# Antibody Fv design review: an Smr domain-containing protein from Mycoplasmopsis

The starting design was an antibody Fv set against a mostly helical face of a Mycoplasmopsis Smr domain-containing protein.

Target sequence: MIMTKTIDLHKLNVEQATSKVILALSEAQEKKLTSLEIITGYGSGALRARTLELLESENLTYIEEGPMVIVYFFNNNEDENDDNFSDIEYQKKFQ

Starting Fv: VH: QVQLQESGPGLVAPSQSLSITCTVSGFSLTSFAVNWVRQPPGKGLEWLGMILFRGTTYYNSALKSRLSISKDNSKSQVFLKMNSLHTDDTARYYCARLGSYGLGYWGQGTTLTVSS VL: DIVLTQSPASLSASVGETVTITCRASGNIVDLLAWYQQKQGKSPQLLVYYGSNLADGVPSRFSGSGSGTQYSLKINSLQPDDFGSYYCQHLFFLPTTFGGGTKLEIK

Modelled complex:
């Protein structure tokens, strides 16, 4: 089952964007979302750079797609195998 | 069942260091952020900081120079360290799990008294 | 940093009354506000998140409202179990902060 949330960081400063991303990551974990889509805008702007810095410091898997950064959560259930879809988490990013 | 439990030294002298342990069960520290909050006797709640899933930390600006939060995911433990204690650091210290836009699960807290 | 100012600091009321507690932010926090109840000698418990959503198990006589810089917690038909302290917290940016609290006492 694919569960995705989208957040938009446009018009936020970096501190606000950081908090919004942290809260969205927390929601994604609590609701067991498969991905989080983060609208940062195009290019290498400050919002995008700081978002990627957070994702990298947290060792999260993401891709960049146009104005979005898409985070995938196939390791958040790794402590125990609650179901047998751990390998399938790779494929969910191409849905 | 989600549980958090704090343990600490109870009584510490001024200028010493504090170490408090939060032991969690019912969830993985790699999946949820943990926050530290304290409450001086008869006073309100003060946010101290948080640690994210893979160890990124954020701290209360006023206390940042004295605080360190770390964790051991394999032992299900989060650690709060505070240096250069003052009597004003006397408080009940809580750990709490960040959920969807709030601190949904709290430990019972542990009391720290800083006194000579 | 955002400062949250709660009012009143203390409030006396009778069982069955309706009370309103306010939380005013020093800057816009865009509904990223939580409310907590703390009974004497107990840990805080989440009541409201995202300004107006009730946490699981919280009675519908509690309600959160507001926007921008002004937020309220309303308690209809007070019960004996509702007396204690109430705190707001913003989660809009780091560092997150709590309000100073409101103590609700039985009259």

Structures and binding outcomes were all computed, not measured. H: and L: mark the heavy and light chains, each numbered sequentially; unprefixed residues belong to the target.

CDR-H2 wrapped around E58, hydrogen bonding through the backbone of H:F53 to H:T56 and the side chain of H:T56. H:M50, H:L52 and H:Y58 covered I22. CDR-H1 and CDR-H3 met E30, while the light chain lay against E15, Q16, S19 and L23.

## Round 1

The edits were H:F to L at position 32 and H:L to I at position 98. Per the model, binding moved downward from the starting design. H:L32 kept E30 and added S26, while H:I98 kept L23 but lost S26. Isoleucine's earlier branching may have fitted less well, though neither edit was isolated here.

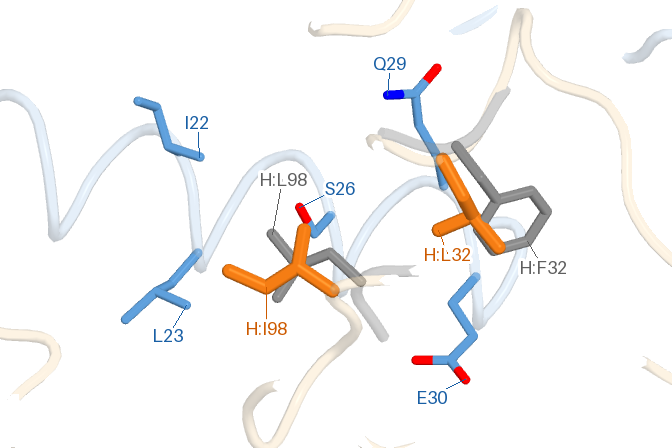
H:L to I at 98 and H:F to L at 32 near L23, S26 and E30, with old side chains gray, new ones orange and target residues blue. Each close-up shows one of several predicted models, with close polar atoms joined by dashes; a bond that most other predictions lack is treated as absent in the text.

## Round 2

Making H:L to I at position 52 and H:T to S at position 56 sent predicted binding down. H:I52 still touched I22 and E58. H:S56 kept its hydrogen bonds but, lacking threonine's methyl, stopped packing against E58. H:F53 also lost its backbone bond there, suggesting a looser hold on the glutamate.

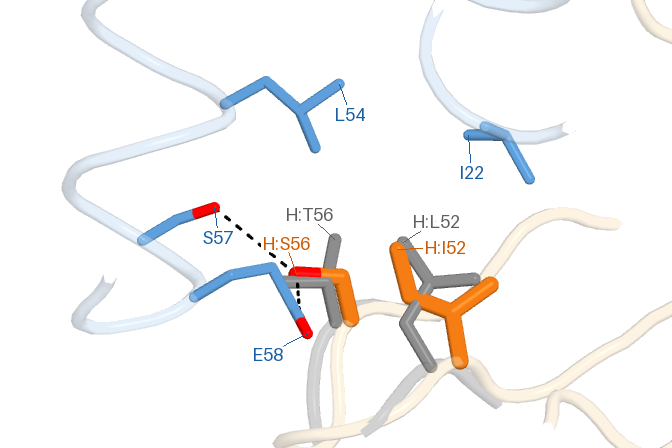
H:T to S at 56 and H:L to I at 52 near I22, S57 and E58.

## Round 3

This round combined H:S to R at position 28, H:F to S at 53, H:G to N at 55 and H:T to S at 56. Predicted binding was far worse than the incumbent's. H:S53 gave up L25 and Q29, H:N55 lost glycine's backbone bond to E58, and H:S56 again shed its packing. H:R28 only grazed D79 to N81. The combined CDR-H2 losses were the likely cause.

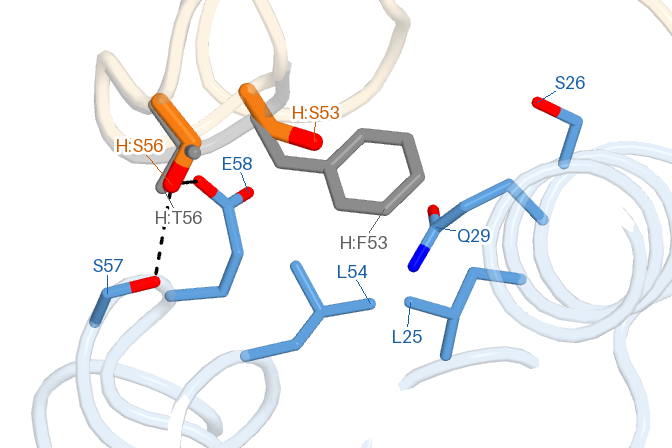
H:T to S at 56 and H:F to S at 53 near L25, Q29 and E58.

## Round 4

After H:Y to F at position 58, predicted affinity was essentially unchanged. The ring stayed on T18 and I22 and also reached L54, so the hydroxyl appeared dispensable. The starting design remained the incumbent.

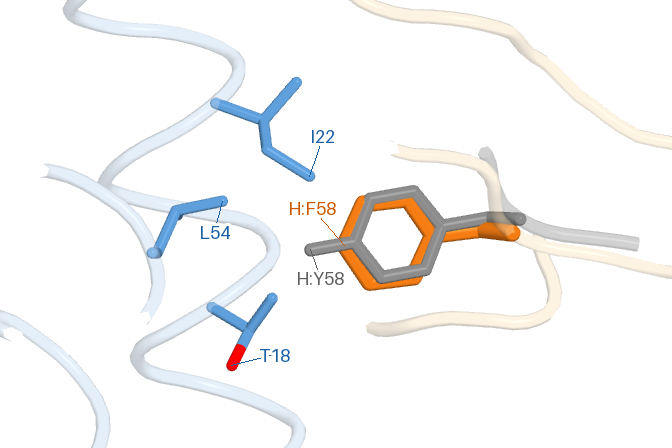
H:Y to F at 58 near T18, I22 and L54.

## Round 5

With H:S to T at position 28, modelled binding held about steady. Neither residue made lasting contact with the target, and the edit was not kept.

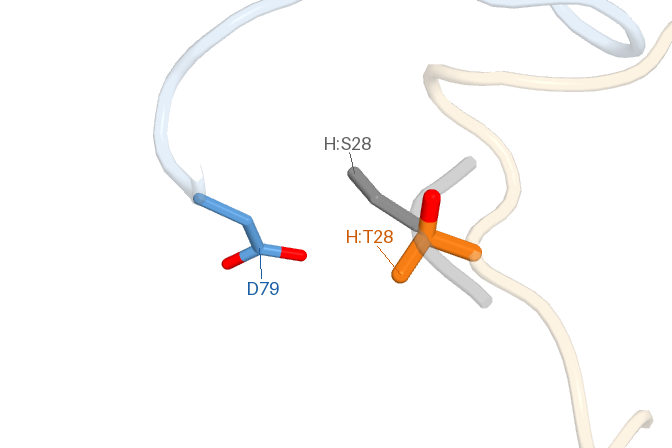
H:S to T at 28, shown with D79.

## Round 6

The edits were H:F to M at position 53 and H:R to A at position 54. Per the model, binding moved upward, making this the incumbent. H:M53 kept L25 but released Q29, and H:A54 still packed on E58. Both retained their backbone bonds to E58, so arginine's charge seemed unnecessary. The contacts did not explain the gain or assign it to either edit.

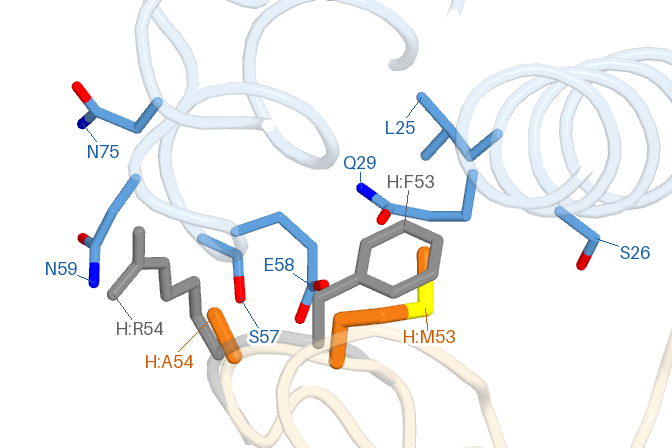
H:F to M at 53 and H:R to A at 54 near L25, Q29 and E58.

## Round 7

Making H:L to Y at position 52 and L:F to M at position 93 sent predicted binding sharply down. H:Y52 added L25 packing and hydrogen bonds to I22 and S26, while L:M93 kept E15 and Q16. The extra contacts did not account for the loss; a bulky ring may have crowded the site.

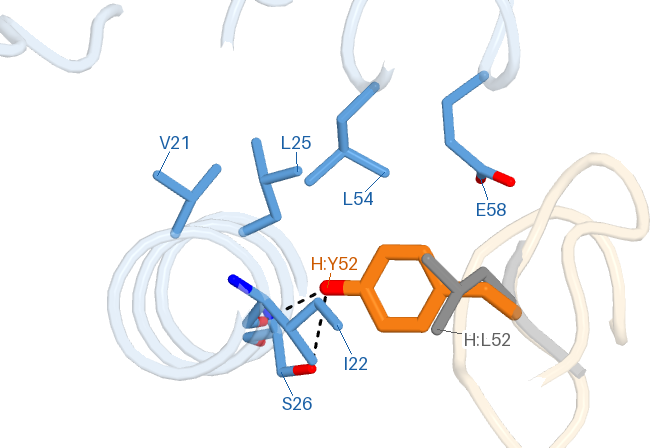
H:L to Y at 52 near I22, L25, S26 and E58.

## Round 8

After H:L to F at position 52 and L:F to Y at position 92, predicted binding was worse than the incumbent's. H:F52 kept leucine's partners, but L:Y92 lost its Q16 packing and only brushed L12 and S19. Either that loss or the larger residue at H:52 could have been responsible.

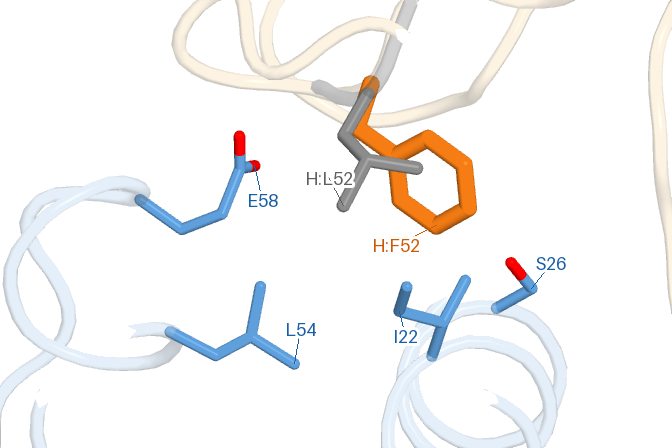
H:L to F at 52 near I22 and E58.

## Round 9

After H:M to W at position 53 and H:Y to F at position 58, predicted affinity was about the same, and the incumbent stood. H:W53 spread from L25 onto I22, S26 and E58, while H:F58 kept T18 and I22. The site accommodated a large ring without evident benefit.

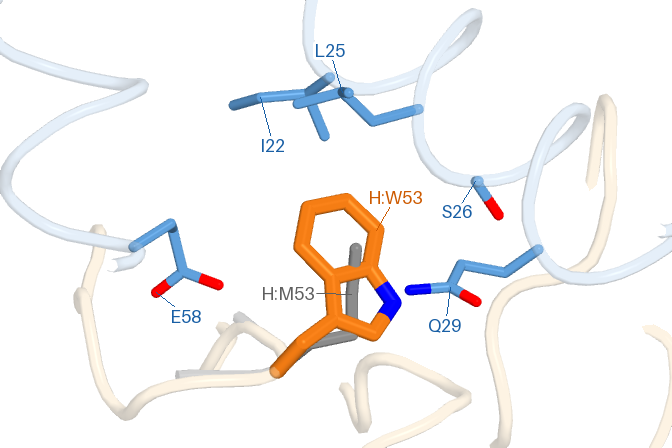
H:M to W at 53 near I22, L25, S26 and E58.

## Round 10

With H:T to Y at position 56, modelled binding weakened greatly. Tyrosine lost threonine's hydrogen bonds to S57 and E58, merely skimming them and R50. H:G55 also lost E58, and H:M50 lost I22. The ring was probably too long to place its hydroxyl where threonine's had been.

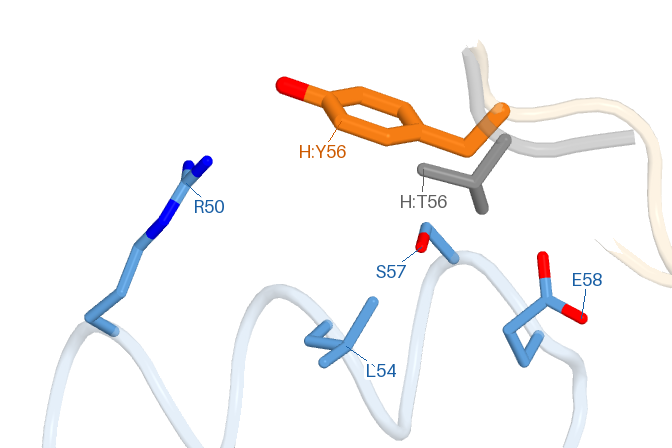
H:T to Y at 56 near R50, S57 and E58.

## Round 11

The edit was H:A to T at position 54. Per the model, binding moved steeply downward. H:T54 added hydrogen bonds to S57 and E58, but H:G55 and H:T56 lost their backbone bonds to E58, and H:T56 its packing. Since arginine had allowed those contacts, branching near the backbone or a competing hydroxyl was a likelier problem than size.

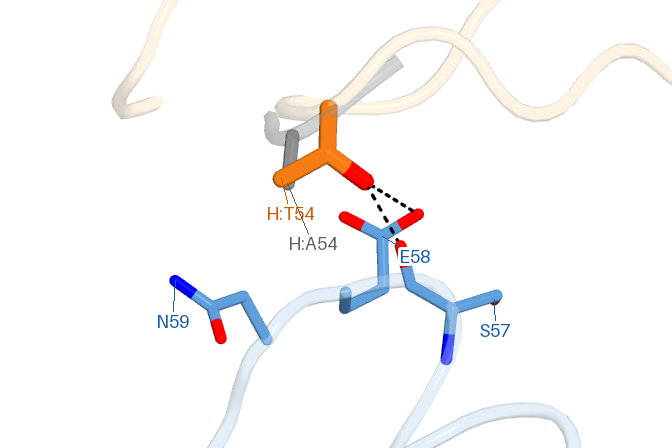
H:A to T at 54 near S57, E58 and N59.

## Round 12

Making L:L to S at position 94 sent predicted binding up, and the edit joined the incumbent. Leucine had only grazed E15, T18, S19 and I22; serine brushed E15 alone. L:F93 left E15, packed on I22 and bonded to S19 through its backbone as L:L91 let go. L:N28 gained a backbone bond to Q16. The smaller residue plausibly let the light-chain loops settle.

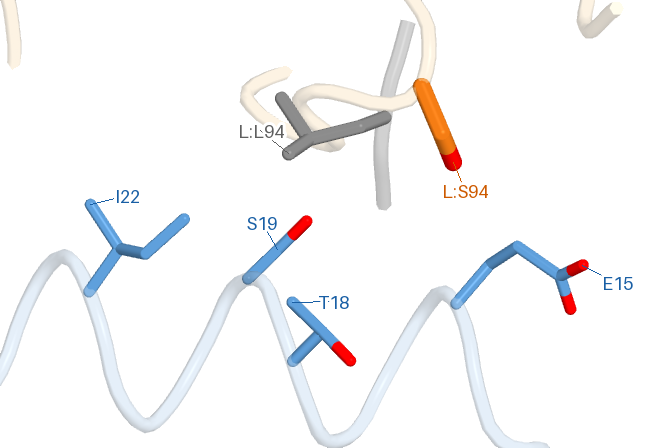
L:L to S at 94 near E15, T18, S19 and I22.

## Round 13

After H:F to L at position 32, predicted binding was on par with the incumbent's, so the edit was dropped. Leucine kept E30 and traded Q29 for S26. This pointed toward H:I98 as the liability in round 1, although the background had changed.

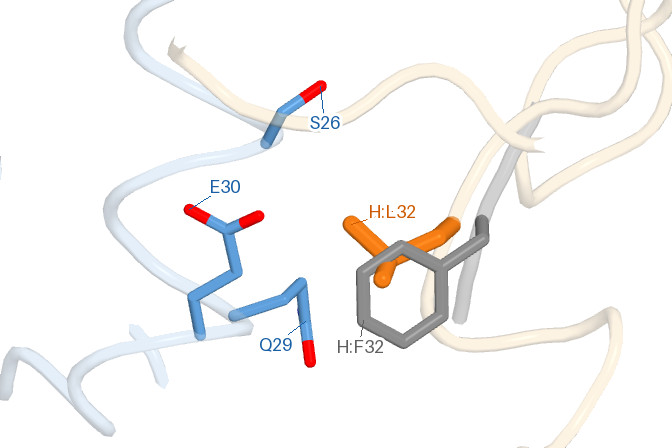
H:F to L at 32 near S26, Q29 and E30.

## Round 14

After H:L to N at position 52 and L:L to M at position 32, predicted affinity was greatly reduced. The leucines had covered I22 and E58, and K20 and L23, respectively. The variant could not be placed reliably, leaving its contacts unknown. A polar amide against I22 was one possible cause.

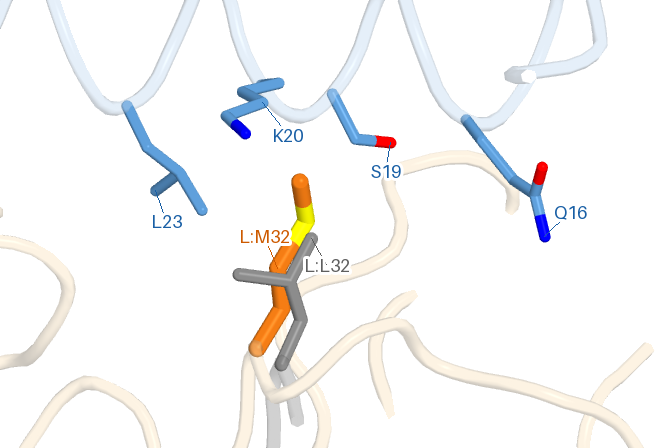
L:L to M at 32, shown with Q16, S19, K20 and L23.

## Round 15

This round combined H:Y to F at position 58, H:Y to K at 101, H:L to F at 103 and L:F to I at 92. With these, modelled binding improved, and all were carried forward. H:F58 added T18 to I22. L:I92 kept Q16 and exchanged S19 for E15, while L:V30 reached Q16 and L:L91 regained its S19 bond. Neither H:K101 nor H:F103 held a steady target contact. Light-chain repacking may have helped, but no single edit could be credited.

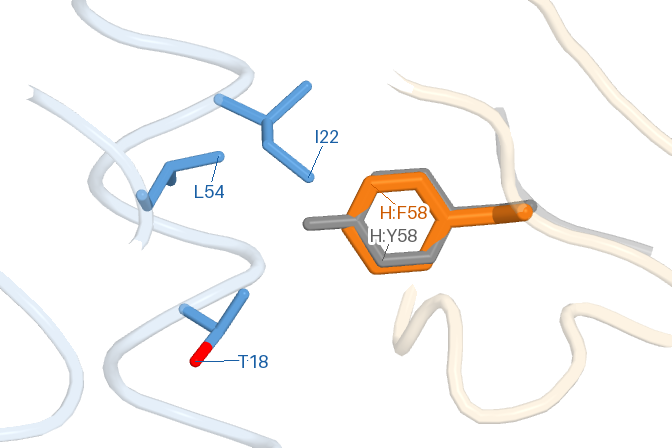
H:Y to F at 58 near T18, I22 and L54.

## Round 16

The edits were H:F to L at position 32, H:L to V at 52, H:S to N at 100 and L:I to H at 92. Per the model, binding moved far downward. The shorter H:V52 lost I22, H:N100 gained S26 but lost serine's side-chain bond to E30, and L:H92 lost E15. H:L32 repeated its previously tolerated shift, making the other edits likelier causes.

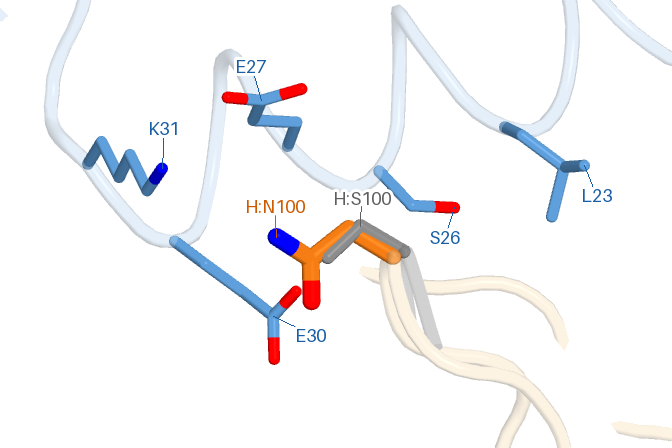
H:S to N at 100 near S26, E27 and E30.

## What the predictions favored

The best design came from round 15, with a confidently modelled interface and far better predicted binding than the start. It carried H:M53, H:A54, H:F58, H:K101, H:F103, L:I92 and L:S94.

Final Fv: VH: QVQLQESGPGLVAPSQSLSITCTVSGFSLTSFAVNWVRQPPGKGLEWLGMILMAGTTFYNSALKSRLSISKDNSKSQVFLKMNSLHTDDTARYYCARLGSKGFGYWGQGTTLTVSS VL: DIVLTQSPASLSASVGETVTITCRASGNIVDLLAWYQQKQGKSPQLLVYYGSNLADGVPSRFSGSGSGTQYSLKINSLQPDDFGSYYCQHLIFSPTTFGGGTKLEIK

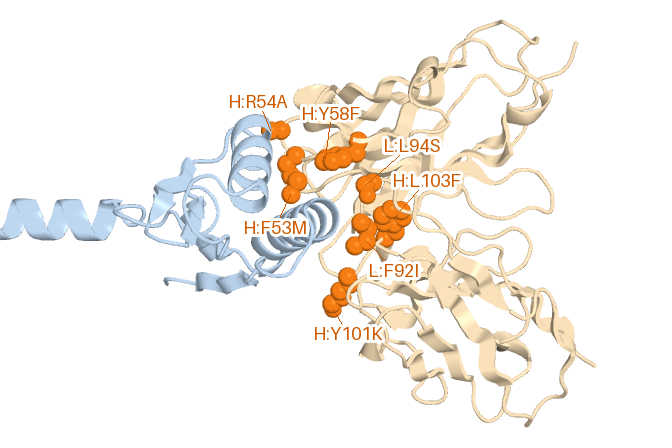
The final complex, with the target pale blue, the binder pale orange and side chains that differ from the start as orange spheres.

The predictions favored an intact CDR-H2 cradle around E58: a hydrophobic residue at H:53 against L25, alanine at H:54, glycine at H:55 and threonine at H:56. Threonine at H:54 and tyrosine at H:56 each disrupted it and were edits to avoid, however attractive an added hydrogen bond or ring looked.

Over I22, they favored leucine at H:52 beside H:M50 and an aromatic ring at H:58. Every H:52 replacement fared worse, though always alongside other edits. Near E30, the best design retained the small hydroxyl of H:S100 and a hydrophobic residue at H:32. On the light chain, the predictions favored nonpolar cover from L:L32, L:L91, L:I92 and L:F93 along E15 to L23, backbone bonds to Q16 and S19, and a small serine at L:94 that appeared to leave its neighbors room to pack.